Biochemist: The target is a peptidase C39 domain-containing protein from Hydrogenivirga caldilitoris, and the site mixes greasy side chains with charges and exposed backbone. How can a nanobody cover the former while satisfying the polar groups?

Target: MRWLPFLFLFVIGCSHMDPKSGMYLPLGTYTGVATSVKVKVKTAQELKFTNVVRQKLDYSCGSATVATIFNYYLGVPVEEEKVTHRMFEIGDKEKIAQRKGFSLLDMKRFAESYRFKAYGIKTDIKGLVKLNKPAIVTVVIGNYKHFVVFRGVYKGRVFIADPAFGNTILTPEEFERIWYKNIALVIEPKEGKTDNKLAITEKDMQTVSAGYLRGELVHQMLPTYRYSTDF

Starting nanobody: QVQLQESGGGLVQAGGSLRLSCAASGSGFIVVDMGWYRQAPGKQRELVAAISRDGSTKYANSVKGRFTISRDNAANTVYLQMNSLKPEDTAVYYCNVKAYRGLVREYTYWGQGTQVTVSS

Backbone model:
């Protein structure tokens, strides 16, 4: 009887039954129940920022990157605003203002103020893989220095937690091209182990292993950083 | 998606001043460069002024000393203060924005243009 209800509406529609009952709204929301579903599912943007603190300000990518490490690697809940405030308090305020942003040194000092060991290294991708820890790196986009978290490498793909773009996958060549001076900041967890939520996940592995060689399915399953065909 | 909203054009007498503004709005991008181009009838579009994210500026020779570009990075807004306007400054002025929507590819966006007319 699918047609009868529709015909019935059509007859009543001449009588001014509003298509809006339609909700056609219509309606494809067969169950109005679908409207509550969003309460229970994450948006594409929320999925893109899984275990990534999203930066709220143009110059706060340093704070968001530190917060990402603290929340998801070190197990220490912090908000981006608190990180920003504290780095500004302990850092050189004139240099921060002139630079219009924080440095890796500011981030190192922040971590040390929480009694974490933090150190810079100069290395290559092979060295980061051997390190087997998430690390904060500076990347250059245009003439702008931006901070991201290197998460790891799996089957020739570099995994990045980016406070601006969310979780992102690069080829090694793409990462090497943008990586500023091959410098990384490492913050060591304290004894007692933490749950490293920045490690390569089973989902990350499935994304690469299932023959997603060109990123078509990566676009569908991971944040949409790629714009080659997006629009 | 990046959306550009330009304002501040119009008619002004020679020697007068105008201030153009252009706001880049939307999400999922990092703006790196902003600037202004202009195009008079029958001429090619030319750079007027550009400003990078760090505040570095570039000006066309014809406007140096008269025009000042500035930006508000928090608002993703670029301004062009145009002083001592001359009839030859008459053109459609276009906002130009270079942005990244990921870490690899740079994109260029253009405003719709705003008319500036300088009468004698």
């Amino acid at each position: 009887m699918r047609w009868l209800p529709f015909l019935f509406l059509f007859v009543i529609g001449c009588s001014h039954m509003d298509p809006k009952s339609g909700m056609y709204l219509p309606l494809g929301t067969y169950t109005g129940v679908a409207t509550s579903v969003k309460v229970k599912v994450k948006t594409a943007q929320e999925l893109k920022f899984t275990n990534v603190v999203r930066q709220k300000l143009d110059y706060s990518c340093g704070s968001a990157t530190v917060a990402t490490i603290f929340n998801y690697y070190l197990g220490v809940p912090v908000e981006e605003e608190k990180v920003t405030h504290r780095m500004f308090e302990i850092g050189d305020k004139e240099k921060i203002a002139q630079r219009k942003g924080f440095s890796l040194l500011d981030m190192k000092r922040f971590a040390e103020s929480y009694r974490f060991k933090a150190y810079g290294i100069k290395t290559d991708i092979k060295g980061l893989v051997k390190l087997n820890k998430p690390a904060i790196v500076t990347v250059v986009i245009g003439n702008y220095k931006h901070f991201v978290v290197f998460r790891g490498v799996y089957k020739g793909r570099v995994f990045i937690a980016d406070p601006a773009f969310g979780n992102t996958i690069l080829t090694p060549e793409e990462f090497e091209r943008i990586w500023y001076k091959n410098i990384a900041l490492v913050i060591e967890p304290k004894e007692g182990k933490t749950d490293n939520k920045l490690a390569i996940t089973e989902k990350d592995m499935q994304t690469v292993s299932a023959g997603y060689l060109r990123g078509e399915l990566v676009h569908q399953m991971l944040p949409t950083y790629r714009y080659s065909t997006d629009f | 998606q990046v959306q550009l909203q330009e304002s501040g054009g119009g008619l002004v007498q020679a020697g007068g001043s105008l201030r153009l503004s252009c706001a880049a709005s939307g999400s999922g991008f990092i703006v790196v460069d902003m600037g202004w181009y202009r195009q008079a009838p029958g001429k090619q579009r030319e750079l007027v002024a550009a400003i990078s994210r760090d505040g570095s500026t570039k000006y066309a020779n014809s406007v140096k000393g008269r025009f000042t570009i500035s930006r508000d990075n928090a608002a993703n807004t670029v301004y062009l203060q145009m002083n001592s306007l001359k009839p030859e400054d008459t053109a459609v002025y276009y906002c130009n924005v270079k942005a990244y929507r990921g870490l690899v590819r740079e994109y260029t966006y253009w405003g719709q243009g705003t008319q500036v007319t300088v009468s004698s």

Structural biologist: All structures and binding outcomes here are computed predictions, with no assay behind them. Numbering runs sequentially along each chain, not by an antibody scheme. Changed positions are the binder's, and the partners they touch are the target's. The template is the best design so far.

Biochemist: In CDR3, G102 grazes F165 and Y227, and Y107 grazes S228. How do G to M at position 102 and Y to L at 107 compare with the start?

Structural biologist: The mutant probably underperforms it by far. No reliable pose emerges. The loop may need glycine's flexibility, but either change could be responsible.

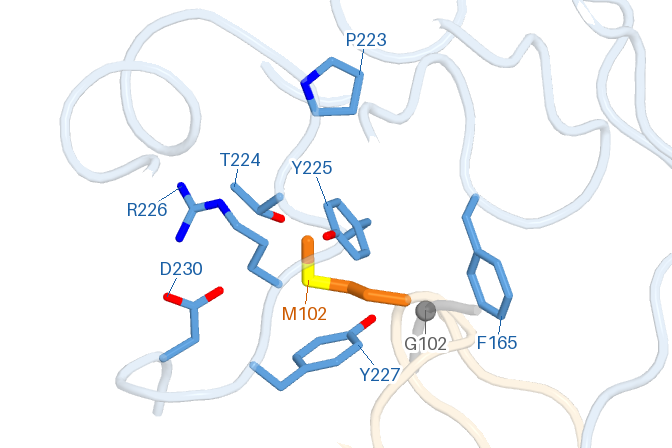
G to M at 102, overlaid on the earlier pose near target F165 and Y227, with old side chains gray, new ones orange and target residues blue. Here and below, any dashes link polar atoms that lie close in one sampled model; the discussion ignores those that don't recur across predictions.

Biochemist: In CDR1, I30 rests on I141, Y144, A164 and F165, while V32 brushes I141, N143 and Y144. Which way does binding move with I to M at position 30 and V to I at 32?

Structural biologist: Upward, in the prediction, making this the template. M30 lies against Y144, H146 and F165, and I32 against I141 and Y144. Binder L103 also reaches I141, though binder R53 packs less against D58. The longer side chains plausibly fill this hydrophobic patch better.

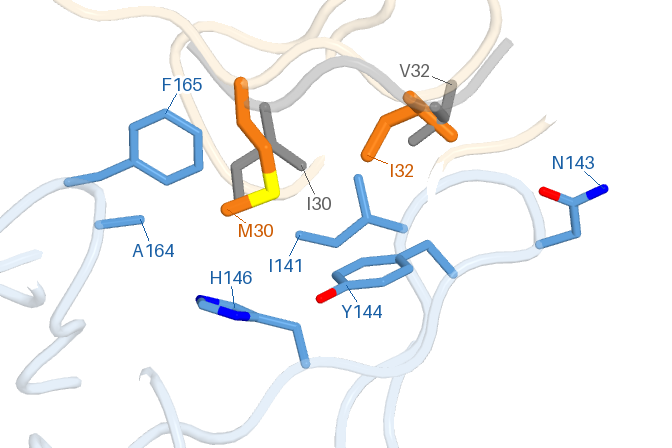
I to M at 30 and V to I at 32, beside target I141, Y144, H146 and F165.

Biochemist: M30 and I32 now cover that patch, and V104 touches E174. Good or bad: M to F at position 30, I to F at 32 and V to S at 104?

Structural biologist: Very bad for predicted binding. The model cannot place the binder confidently. Rigid rings may crowd the patch, although serine's effect is inseparable from theirs.

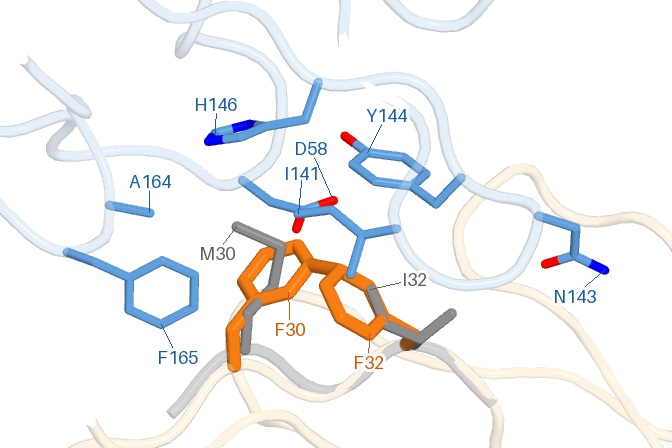
M to F at 30 and I to F at 32, overlaid on the earlier pose near target I141 and Y144.

Biochemist: In CDR2, S52 hydrogen-bonds to N143, and R53 pairs with D58 and leans on Y144. T108 has no steady partner. Do S to N at position 52, R to K at 53 and T to D at 108 damage the interface?

Structural biologist: No, they likely benefit binding, and this becomes the template. The pose shifts, N52 hydrogen-bonds to the G142 backbone, K53 keeps both of arginine's partners, and D108 stays free. Binder M30, I32 and D54 gain packing on I141, G142 and Y144, respectively. The backbone bond may seat the loops more snugly, but no change is isolated.

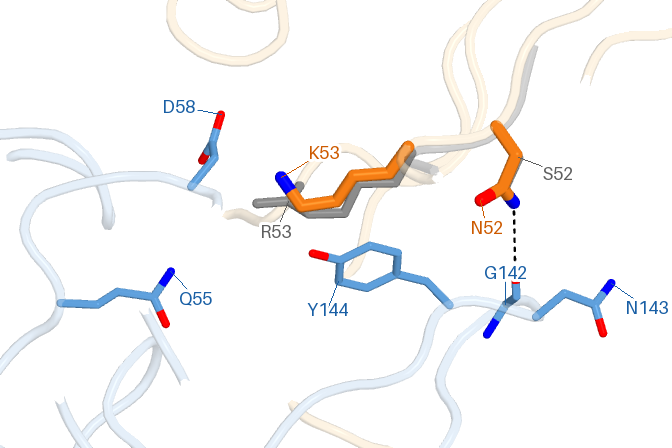
S to N at 52 and R to K at 53, near target D58, G142, N143 and Y144.

Biochemist: G28 skims F165 and R226, I32 covers I141, G142 and Y144, and D54 touches Y144. Is affinity lost or gained with G to P at position 28, I to M at 32 and D to L at 54?

Structural biologist: Much predicted affinity is lost. In a shifted pose, P28 meets Q45 and F165, and L54 adds a backbone hydrogen bond to target K100. But M32 misses G142, binder M30 leaves Y144 and binder N52 loses its backbone bond. The peripheral gains apparently cannot repay those central losses.

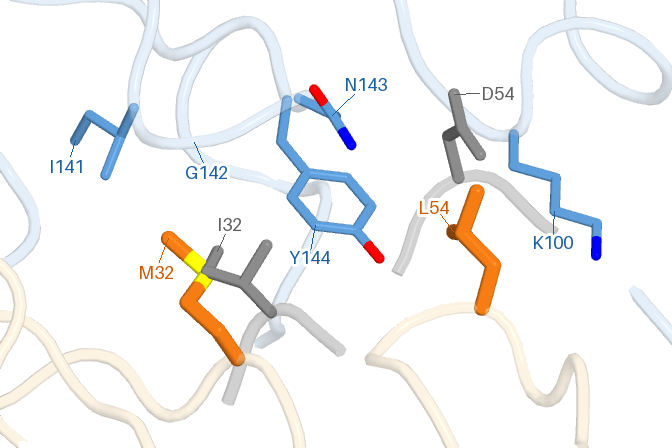
I to M at 32 and D to L at 54, near target K100, G142 and Y144.

Biochemist: M30 contacts I141, Y144, H146 and F165, K53 holds D58 and Y144, and Y107 grazes D230. How would you classify M to I at position 30, K to R at 53 and Y to F at 107?

Structural biologist: Predicted binding is decreased. I30 adds A164 and F107 has no steady contact. As the pose moves, R53 lacks the salt bridge, binder I32 and N52 lose G142, and binder D54 loses Y144. Arginine makes that bridge in earlier designs, so overall seating seems a likelier cause than arginine itself.

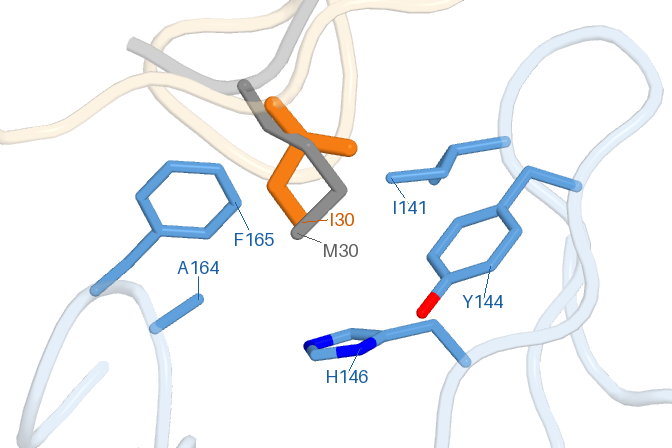
M to I at 30, among target I141, Y144, H146, A164 and F165.

Biochemist: Binder K58 has no steady partner, and G102 skims F165 and R226. How do K to E at position 58 and G to S at 102 compare with the template?

Structural biologist: They probably fall far short. E58 remains free and S102 meets M221. The binder repositions, gaining hydrogen bonds to Y144, but its M30 loses I141 and Y144, and its I32 loses I141. That suggests new polar contacts poorly replace the hydrophobic packing.

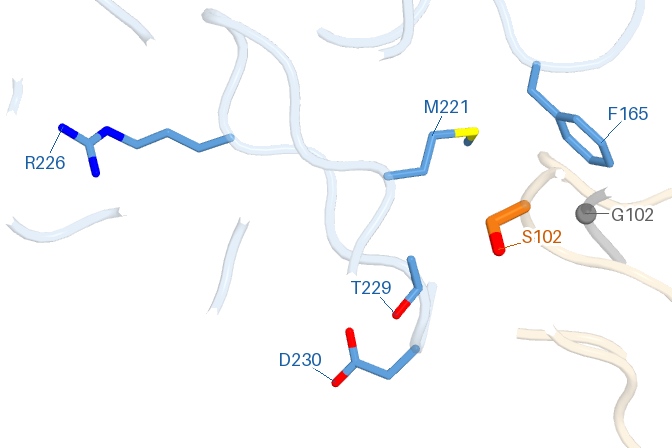
G to S at 102, near target F165, M221 and R226.

Biochemist: K53 forms the salt bridge to D58, and G55 brushes target K100. Which direction for K to I at position 53 with G to L at 55?

Structural biologist: Downward: modelled binding deteriorates. L55 settles against target K100. I53 touches D58 and Y144 but cannot pair with a charge, a plausible cost. The binder's I32 and N52 also lose G142, and its D54 loses Y144.

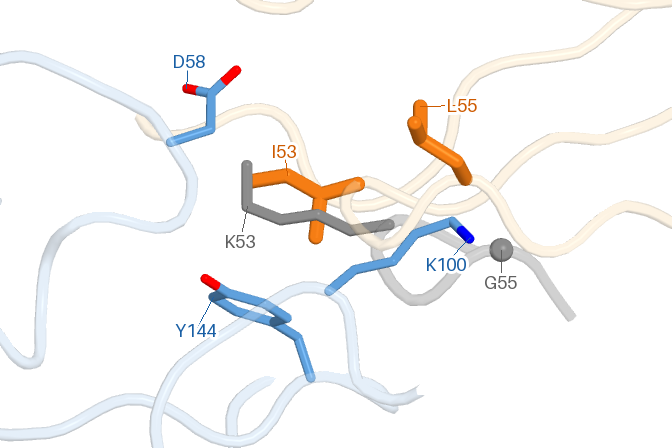
K to I at 53 and G to L at 55, near target D58, K100 and Y144.

Biochemist: V31 has no steady contact, V104 rests on E174, and Y107 grazes D230. Are V to I at position 31, V to L at 104 and Y to L at 107 good or bad?

Structural biologist: Very bad, as computed. L104 additionally reaches I178, while I31 and L107 have no steady partners. The pose shifts, taking binder M30 off Y144 and binder I32 off I141 and G142. Extra CDR3 reach may come at CDR1's expense.

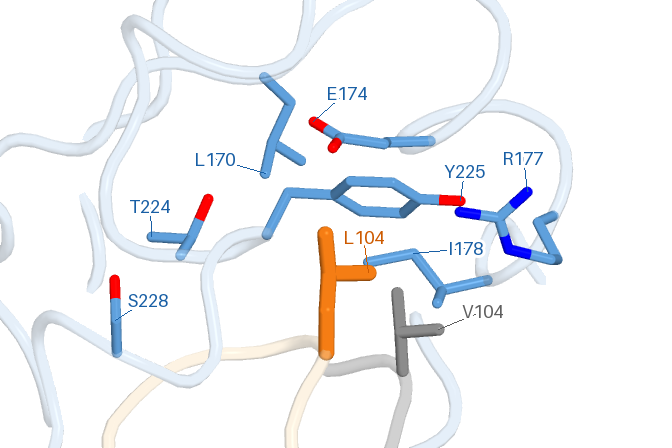
V to L at 104, near target E174 and I178.

Biochemist: G55 brushes target K100, G102 skims F165 and R226, and L103 sits against I141, F165 and I178. Do G to W at position 55, G to K at 102 and L to M at 103 hurt?

Structural biologist: Yes, binding likely suffers badly. With no dependable pose, contacts cannot explain it. Large side chains replacing both glycines could strain the loops.

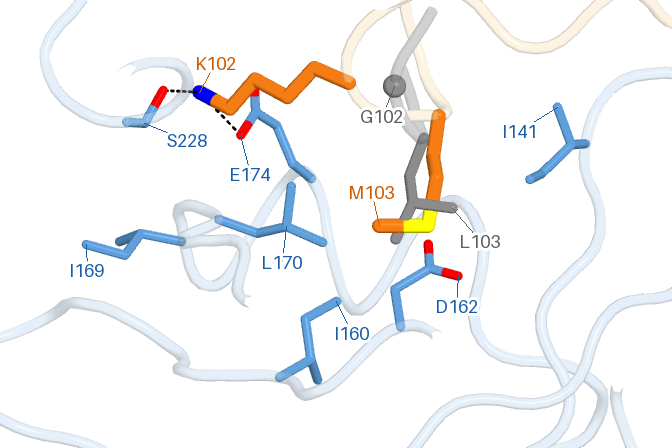
G to K at 102 and L to M at 103, with target I141, D162, L170 and E174.

Biochemist: D54 touches Y144, and R101 makes a backbone hydrogen bond to R226 despite their like charges. Gain or loss with D to P at position 54 and R to S at 101?

Structural biologist: A large loss of predicted affinity. P54 only grazes target K100, and S101 only F165. The shifted binder's I32 and N52 lose G142, and its framework N73 leaves D58. Any relief of repulsion seems outweighed, perhaps because proline distorts CDR2.

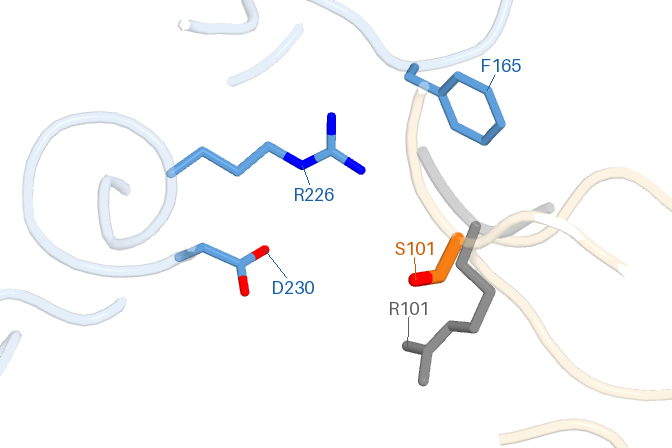
R to S at 101, near target F165 and R226.

Biochemist: S27 has no steady partner, G28 skims F165 and R226, and R101 bonds to R226. How do you classify S to I at position 27, G to A at 28 and R to K at 101?

Structural biologist: Expected binding is sharply decreased. The pose moves, and the new residues make only glancing contact with Q45 or F165. The R226 bond disappears, so preserving the positive charge may not be enough.

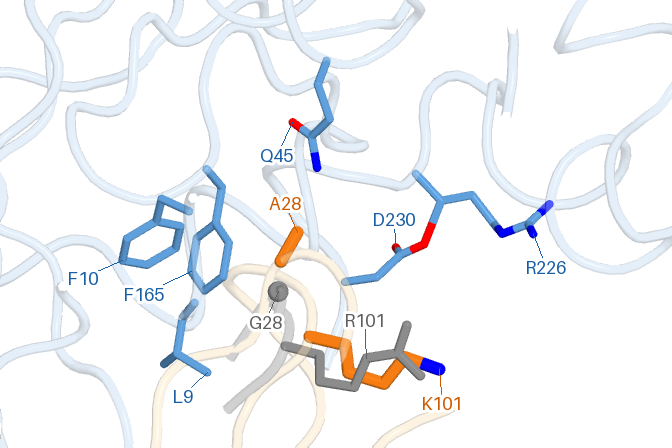
G to A at 28 and R to K at 101, near target Q45, F165 and R226.

Biochemist: I32 spans I141, G142 and Y144, and Y107 grazes D230. How do I to V at position 32 and Y to G at 107 measure up?

Structural biologist: They probably underperform the template greatly. In the altered pose, V32 keeps only Y144, G107 has no steady contact, and binder N52 loses its G142 bond. Valine may be too short, and tyrosine may support the loop's shape.

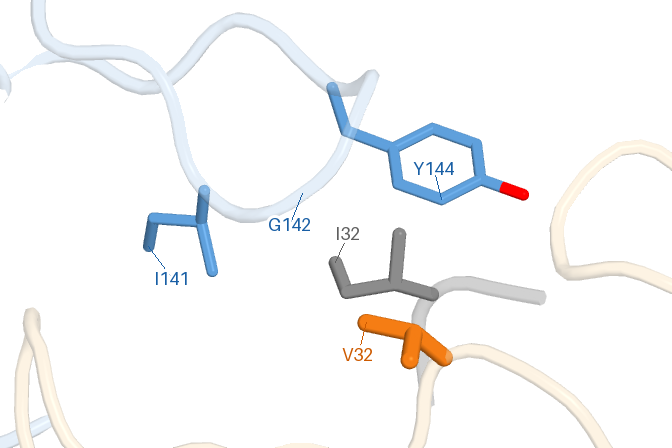
I to V at 32, beside target I141, G142 and Y144.

Biochemist: D54 touches Y144, and L103 contacts I141, F165 and I178. Binder Y100 lies on I141 and G142, hydrogen-bonding to the latter's backbone. Which direction for D to I at position 54, Y to F at 100 and L to I at 103?

Structural biologist: Steeply downward in the prediction. No convincing pose appears. Removing tyrosine's hydroxyl could contribute, as could isoleucine's branching close to the backbone.

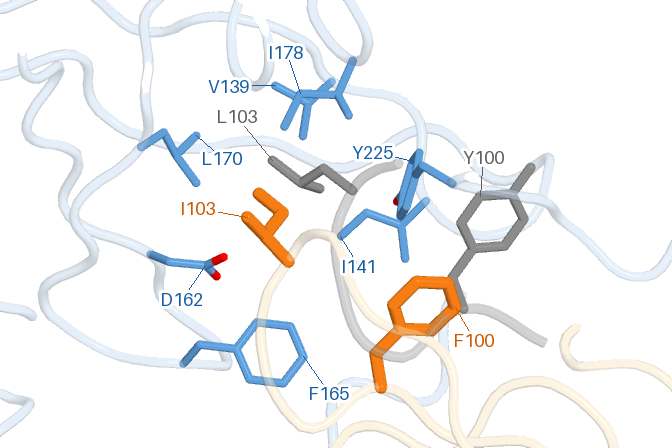
Y to F at 100 and L to I at 103, with target I141, F165 and I178.

Biochemist: G102 skims F165 and R226, and V104 rests on E174. Good or bad: G to I at position 102 and V to Q at 104?

Structural biologist: Very bad for modelled binding. The binder's placement is uncertain. This fits a need for glycine at 102, without separating it from the other change.

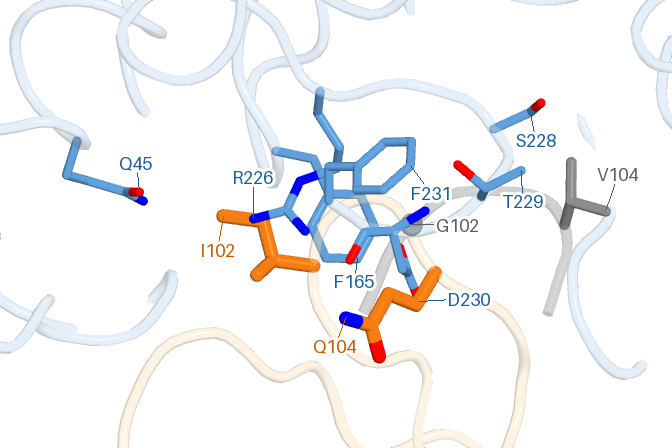
G to I at 102 and V to Q at 104, overlaid on the earlier pose near target F165 and R226.

Biochemist: F29 brushes F165, binder Y100 bonds to G142, and Y107 grazes D230. Do F to M at position 29, Y to F at 100 and Y to M at 107 damage the interface?

Structural biologist: Yes, binding likely suffers greatly. M29 still brushes F165 and M107 has no steady partner. F100 keeps the packing without the hydrogen bond. The pose shifts, and binder M30 loses Y144 while binder I32 loses I141 and G142. The hydroxyl may help hold the binder in register.

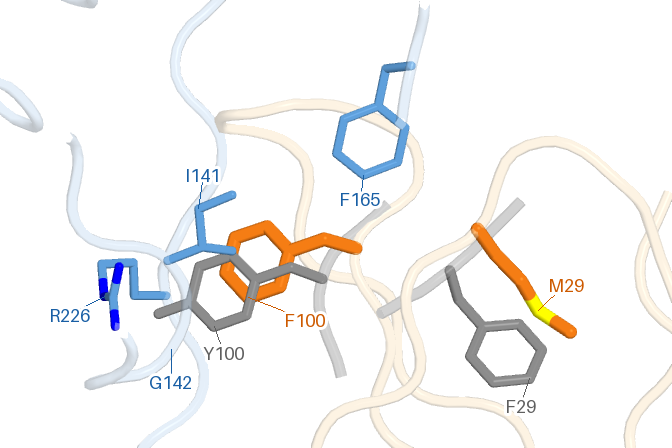
F to M at 29 and Y to F at 100, near target I141, G142 and F165.

Biochemist: Binder D33 just reaches G142, and G55 brushes target K100. Is affinity lost or gained with D to N at position 33 and G to L at 55?

Structural biologist: Predicted affinity is gained, and this becomes the template. The pose adjusts, N33 hydrogen-bonds to the G142 backbone, L55 lies against target K100, and binder L103 adds L170. Asparagine can donate a hydrogen bond where charged aspartate cannot. Leucine at 55 also appears in the poorer mutant with isoleucine at 53, so its own contribution is uncertain.

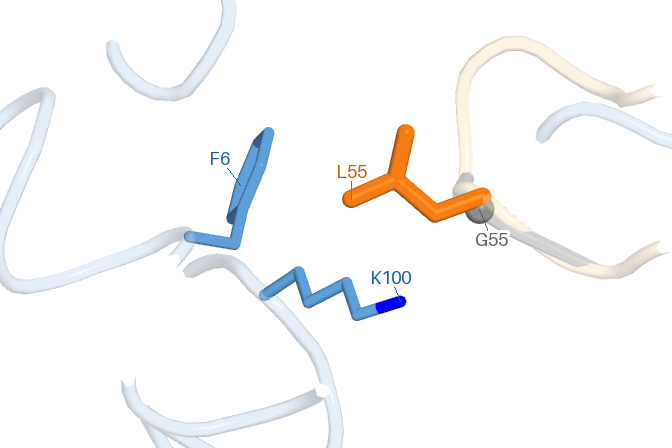
G to L at 55 near target F6 and K100, with the old binder overlaid on the new pose.

Biochemist: Which design is best overall?

Structural biologist: That last mutant, with a confident modelled interface and far better predicted binding than the start. It carries M30, I32, N33, N52, K53, L55 and D108.

Final nanobody: QVQLQESGGGLVQAGGSLRLSCAASGSGFMVINMGWYRQAPGKQRELVAAINKDLSTKYANSVKGRFTISRDNAANTVYLQMNSLKPEDTAVYYCNVKAYRGLVREYDYWGQGTQVTVSS

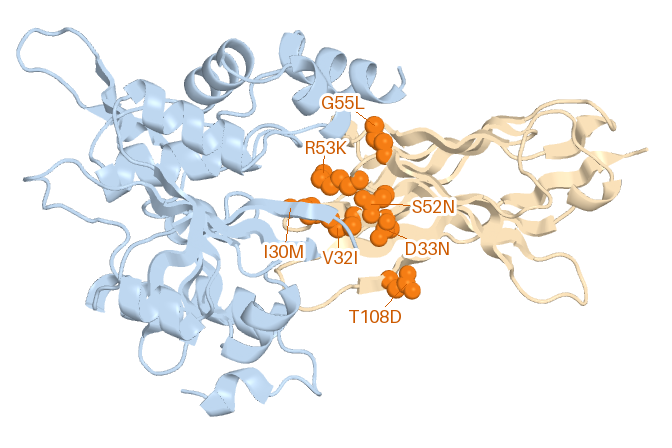
The final complex, with the target pale blue, the binder pale orange and side chains that differ from the start as orange spheres.

Biochemist: So what does this target want?

Structural biologist: The predictions favor nonaromatic hydrophobic side chains, M30 and I32, over target I141, Y144, H146 and F165, with binder L103 extending to L170 and I178. They favor hydrogen-bonding partners for the target's G142 backbone, supplied by binder N33, N52 and Y100, and a positive charge at binder position 53 facing target D58. Around the edges, binder D54, L55, R101 and V104 meet target Y144, K100, H219 and E174, respectively.

They disfavor phenylalanines at binder positions 30 and 32, removing binder Y100's hydroxyl, and replacing binder G102 or Y107, though each warning comes from combined changes. Above all, they argue against adding peripheral contacts at the cost of the fit around target I141, G142 and Y144.